# Side-chain substitutions in a nanobody against a DUF2288 protein

The starting design was a 126-residue nanobody that the model could not place reliably on its target, a DUF2288 domain-containing protein from Cellvibrionales. All structures and binding effects described here were computed rather than measured, and may be mistaken.

Target sequence: MTDQQVSRQHNEGRQNEEQELIARLNGETAKIDWHDLQTHYAAGNVVGITPAADLIKVAIEFNRDNAAQIQQWLADGSLFEISDQQAQQWFNDNQQLWALVIPPFVLVQQVAQ

Starting nanobody: EVQLLESGGGEVQPGGSLRLSCAASGFMFKLYSMSWYRQAPGKQREWVSTITPIGSTKYAESVKGRFTISRDNAKNTLYLQMSSLRAEDTAVYYCAAGLLRPNLPLLQYEEGLDYWGQGTLVTVKP

Folding the sequences together gives this model.
Amino acid sequence: MTDQQVSRQHNEGRQNEEQELIARLNGETAKIDWHDLQTHYAAGNVVGITPAADLIKVAIEFNRDNAAQIQQWLADGSLFEISDQQAQQWFNDNQQLWALVIPPFVLVQQVAQ
Amino acid sequence: EVQLLESGGGEVQPGGSLRLSCAASGFMFKLYSMSWYRQAPGKQREWVSTITPIGSTKYAESVKGRFTISRDNAKNTLYLQMSSLRAEDTAVYYCAAGLLRPNLPLLQYEEGLDYWGQGTLVTVKP
Repeated sequence: MTDQQVSRQHNEGRQNEEQELIARLNGETAKIDWHDLQTHYAAGNVVGITPAADLIKVAIEFNRDNAAQIQQWLADGSLFEISDQQAQQWFNDNQQLWALVIPPFVLVQQVAQ
Repeated sequence: EVQLLESGGGEVQPGGSLRLSCAASGFMFKLYSMSWYRQAPGKQREWVSTITPIGSTKYAESVKGRFTISRDNAKNTLYLQMSSLRAEDTAVYYCAAGLLRPNLPLLQYEEGLDYWGQGTLVTVKP
């Protein structure tokens, strides 16, 4: 096998693994009522994602443990803490969210209206 | 403004117990590995213990079996339960935070730690 053939096989394997991860994460993403996330919120494990950000892309970088990218998103506000005030408002409004679990975190993104 | 505020230090007799707390604010605590370090008078700061975001823990050999690190993500608080205290445990104890991976060996070095507290003094009487 030539160096070029080995290199192409490695690239195809990485692309296939990434495509499988994306498909898995899309399949695991659920529309859920905020009311059903209260145990996770009480445990402090919920992370908010702004509507402008790509939930799947964020989940991929959490799965990759990519601290540099996550730090950038924290700095620009794409990831945020859900305050008790916001949590109460979502509870009162029966807010629906896109939710995706990357243990121990639950990533949530407000459903666009 | 990021803050790490240690508390719970004090004087104890040998064999005694103390519980240290570190209250965190200004950053998303749940995404950070949290560490305790200590510095005895005239000595270099040394690593004591680390707990990752997923709850994995590691301890320096000198404290293993006597100290327990824990965290409460809902309260943004890190803890160190110290028991069977010895004179050599006398030090200023610091909490520290790094945006971190589960692989703990890098956390045993100060490289990769983003935030530090000002410390709380623990004195174990002779």

Residues are numbered sequentially along each chain, not by an antibody scheme. Every substitution was made in the nanobody and judged against the baseline, the best design up to that point.

## Y32K and R101S

Y32K in CDR1 and R101S in CDR3 were together predicted to impair binding. They removed an aromatic ring and moved a positive charge between loops, but neither design had a dependable pose to explain the result.

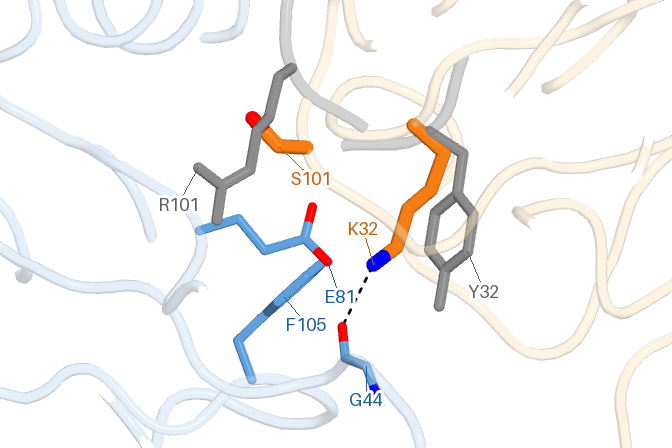
Y32K and R101S near target G44, E81 and F105, with the old binder laid onto the new pose, old side chains gray, new ones orange and target residues blue. Only one of the repeated predictions is pictured each time, with dashes for its possible hydrogen bonds; the description keeps to bonds found in a majority of the models.

## P53W

With P53W in CDR2, predicted affinity fell. A bulky indole replaced a compact, rigid proline, but placement remained too uncertain to suggest a cause.

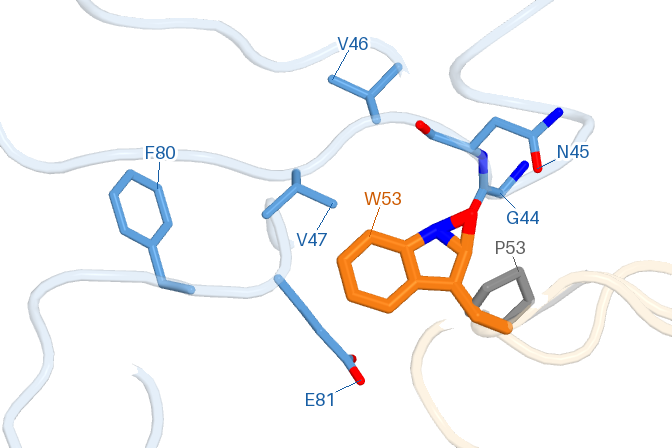
P53W near target G44 to V47, F80 and E81, with the old binder superimposed on the new pose.

## K58D and P102S

Combining K58D in CDR2 with P102S in CDR3 made the nanobody far more likely to bind, by the model. A defined pose emerged, in which S102 hydrogen-bonded to target D65 through both backbone and side chain. Serine offers a carboxylate two donors that proline lacks, an amide NH and a hydroxyl. D58 made no lasting contact, although neither substitution was tested alone. This design became the baseline.

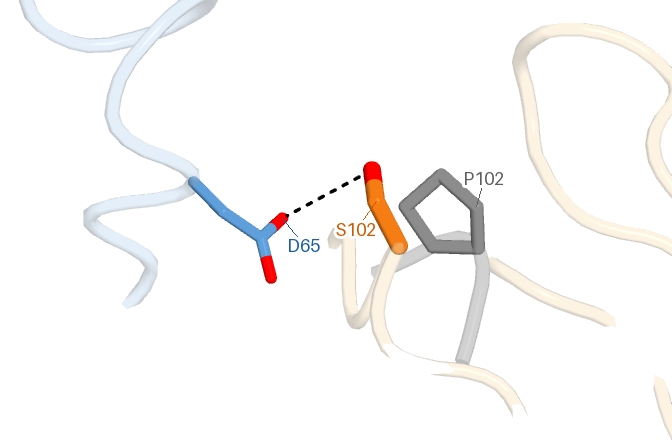
P102S beside target D65.

## G98A and R101K

The CDR3 pair G98A and R101K was predicted to strengthen binding. Position 98 still had no steady partner, and K101 kept arginine's backbone hydrogen bond to target D65. Between them, however, L100 gained contacts with target F62 and A67, perhaps reflecting a better-seated loop. Both substitutions were carried forward.

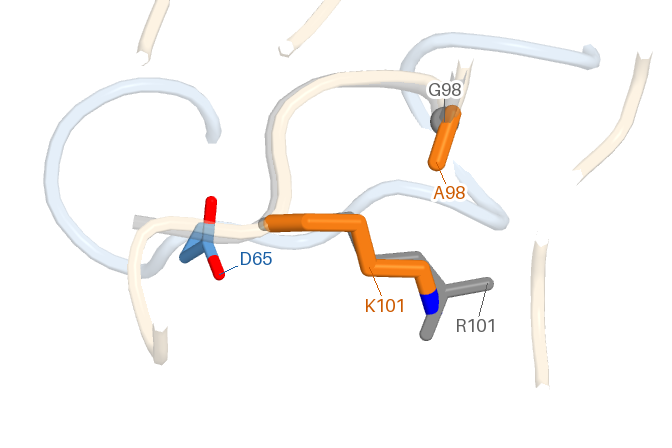
G98A and R101K with target D65.

## L31F and S102A

Predicted affinity fell sharply with L31F and S102A. In the baseline, L31 nestled against target F62, L74 and F105, while the S102 backbone bonded to D65. The variant had no reliable pose. Phenylalanine may have crowded the hydrophobic patch, and alanine lacked serine's hydroxyl, but these effects could not be separated.

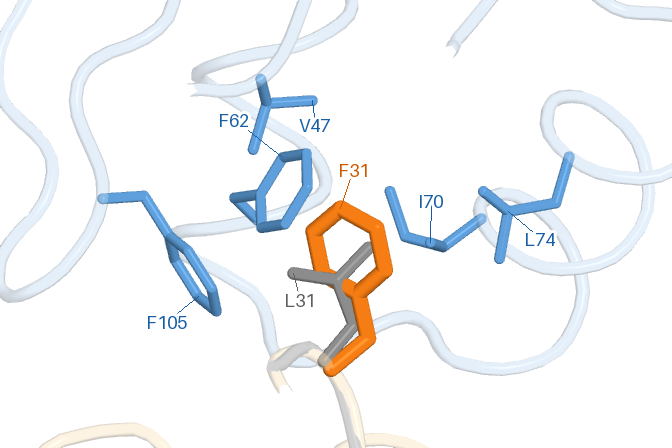
L31F among target V47, F62, I70, L74 and F105.

## L100R

L100R alone was predicted to weaken binding greatly. Leucine had lain against target F62, D65, A67 and I70, and with arginine the pose became uncertain. Despite the nearby aspartate, this mostly nonpolar surface probably accommodated a long, charged side chain poorly.

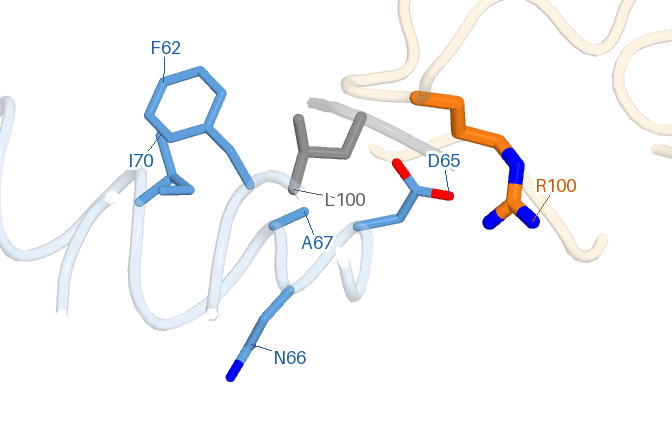
L100R beside target F62, D65, A67 and I70.

## Y32H and L100I

The modelled interaction became much weaker with Y32H and L100I. Y32 had only grazed target Q71, and histidine found no steady partner. I100 still reached target D65 and I70 but lost F62 and A67. Isoleucine branches closer to the backbone than leucine, so a poorer fit may have contributed.

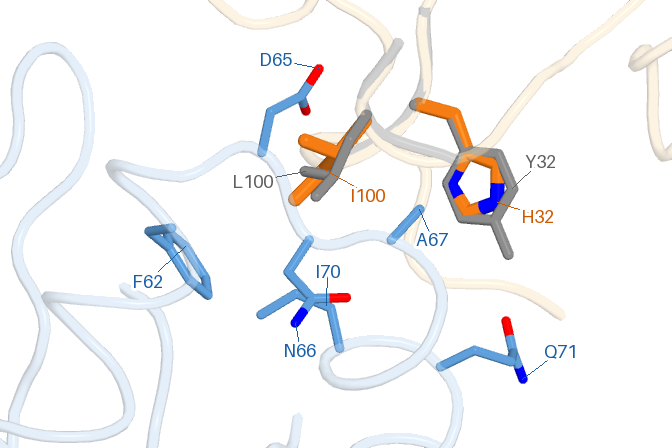
Y32H and L100I with target F62, D65, A67, I70 and Q71.

## L99V

L99V left the nanobody far less likely to bind, by the model. Leucine had spanned the target's helical residues A67, I70, Q71 and L74, whereas valine reached only A67. Binder L100 also lost target F62 and D65, and framework N73 lost its hydrogen bond to target N45, although binder M28 gained target V47. Removing a single carbon apparently disturbed the wider interface.

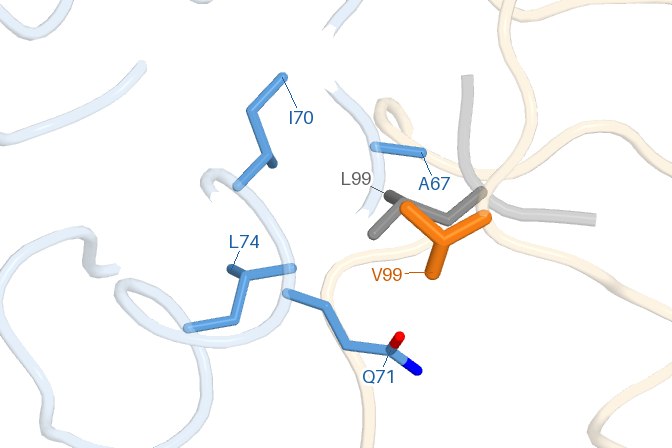
L99V against target A67, I70, Q71 and L74.

## L100I and S102H

Pairing L100I with S102H was predicted to impair binding. H102 touched and hydrogen-bonded to target D65, but serine's backbone bond was gone, and I100 held none of leucine's contacts. Both designs containing I100 thus lost packing there, consistent with a preference for leucine, though neither isolated it.

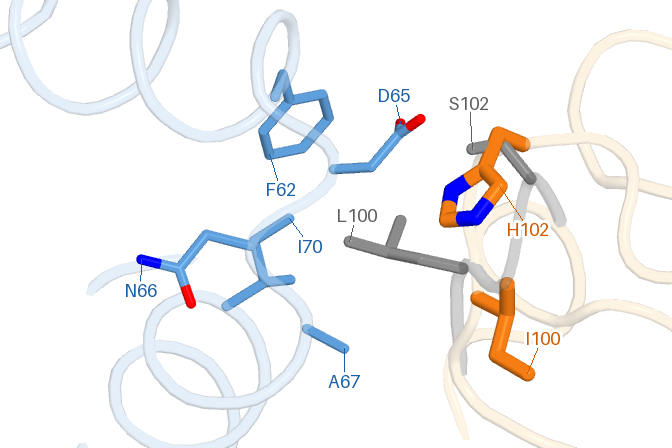
L100I and S102H near target F62, D65, A67 and I70.

## Y109N

Y109N in CDR3 left predicted affinity essentially unchanged. Neither residue engaged the target consistently, which probably explained the tolerance. The baseline kept its tyrosine.

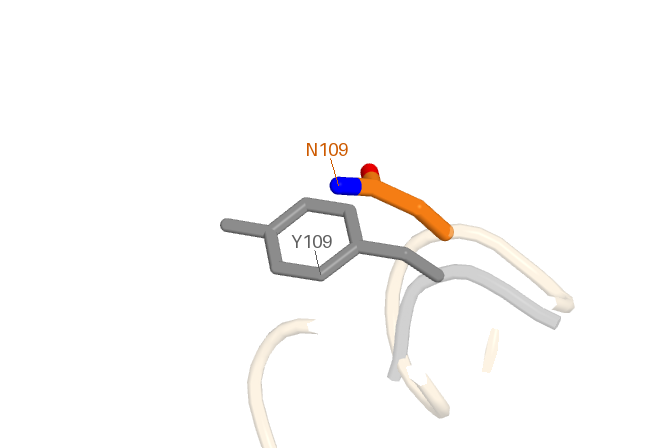
Y109N, with no target residue close enough to be drawn.

## K30Y and L100W

With K30Y and L100W, the modelled interaction weakened severely, and no trustworthy pose remained. K30 had donated hydrogen bonds to the target backbone at G44 and V46, rested against G44 and F105, and formed a salt bridge with E81. Tyrosine could not supply that charge, while tryptophan may have been too large for the L100 site. Either or both could have been responsible.

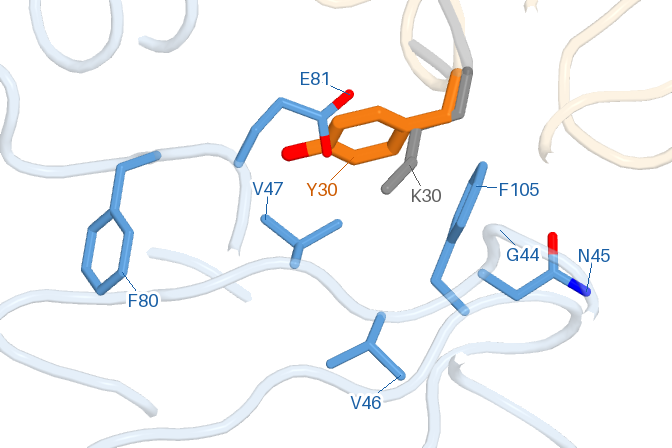
K30Y near target G44, V46, E81 and F105, with the variant laid onto the earlier design's pose.

## I54G

I54G in CDR2 was predicted to weaken binding. Isoleucine had leaned on target P104, which glycine scarcely reached. Hydrogen bonds also disappeared from binder N73, A74 and K101 to target N45, A43 and D65, respectively, while binder M28 picked up target V47. A side chain at position 54 seemed to help brace the whole pose.

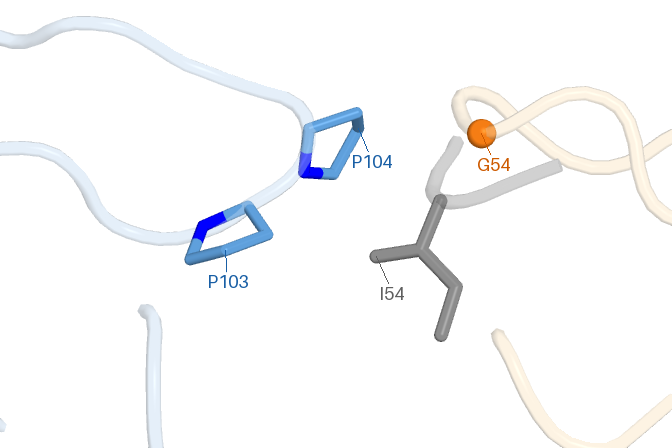
I54G beside target P103 and P104.

## L31V and K101D

L31V together with K101D lowered predicted affinity. Valine retained target F62 and F105 but fell short of L74. D101 preserved the backbone bond to target D65, yet brought two negative charges close together. Lost packing and repulsion were both plausible costs. New contacts from binder M28 to target V47 and L79, and from binder K30 to target N45, apparently did not compensate.

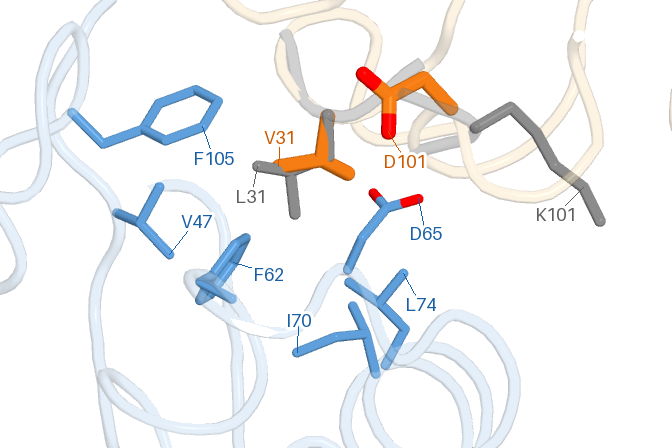
L31V and K101D with target F62, D65, L74 and F105.

## I54F

Predicted affinity rose with I54F. The side chain's contact shifted from target P104 to the neighbouring strand residue F105, which binder K30, L31 and P53 also touched. An aromatic partner for F105 may have filled out this cluster better than isoleucine had. The design became the new baseline.

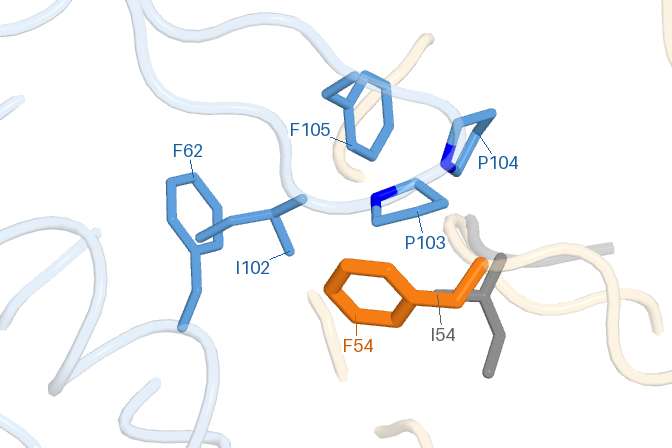
I54F near target F62 and I102 to F105.

## M28G and L31D

The CDR1 substitutions M28G and L31D were predicted to impair binding severely. M28 had covered target L74, F80 and E81, and L31 had met F62, L74 and F105. The variant could no longer be placed with confidence. Removing one nonpolar side chain and putting a carboxylate against a hydrophobic patch were both likely penalties, though their shares were unknown.

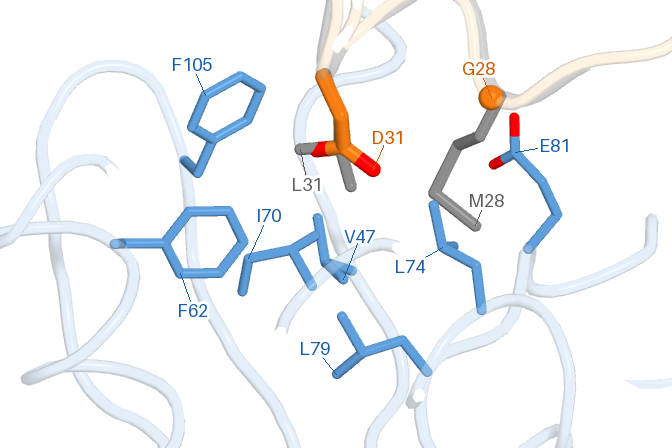
M28G and L31D near target F62, L74, E81 and F105, with the variant superimposed on the earlier design's pose.

## F54G and S102G

By the model, F54G with S102G made binding much less likely. G54 lost target F105 and only brushed P104, while G102 kept the backbone bond to target D65 without the side-chain bond. Binder K30 also parted from F105, and framework N73 and A74 lost their hydrogen bonds. Those framework bonds had also vanished with I54G, supporting a bracing role for position 54.

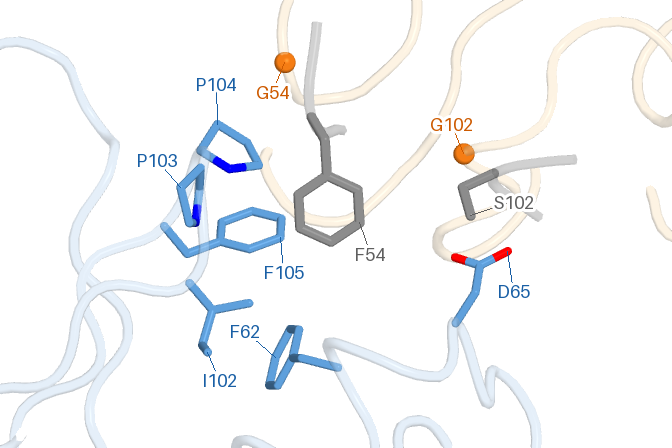
F54G and S102G with target F62, D65, P104 and F105.

## The design with I54F, K58D, G98A, R101K and P102S

The best design of the series carried these five substitutions. It had a confidently modelled interface and was predicted to bind far better than the starting nanobody.

Final nanobody: EVQLLESGGGEVQPGGSLRLSCAASGFMFKLYSMSWYRQAPGKQREWVSTITPFGSTDYAESVKGRFTISRDNAKNTLYLQMSSLRAEDTAVYYCAAALLKSNLPLLQYEEGLDYWGQGTLVTVKP

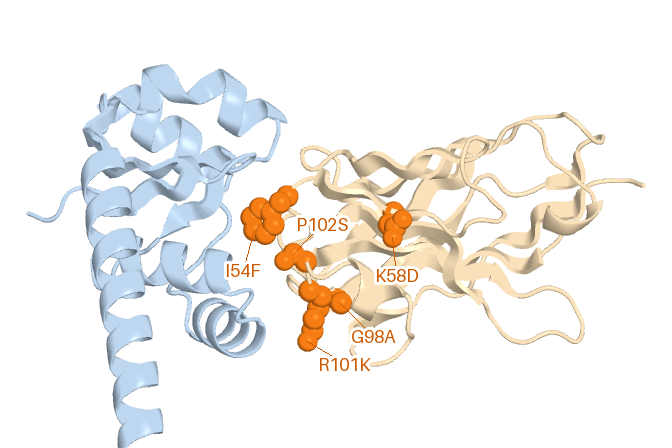
The whole final complex, with the target pale blue, the binder pale orange and the side chains that differ from the start as orange spheres.

## What the target wanted from a binder

The predictions favored closely fitted nonpolar side chains over the target surface formed by F62, A67, I70, L74 and F105. On the binder, these were leucines at 31, 99 and 100, methionine at 28, and phenylalanine at 54 beside P53. Single substitutions supported the choices at 54, 99 and 100 most directly.

Around this core, the model favored polar anchors. Binder K30 served target E81 and the G44 and V46 backbone, while S102 and the backbone of residue 101 held target D65. Framework N73 and A74 bonded to target N45 and A43.

The predictions argued against charge in the hydrophobic core, shortening or reshaping its leucines, and glycine at 54. Less certainly, since the evidence came from paired substitutions, they also disfavored replacing K30 or S102 and placing an acidic side chain next to target D65.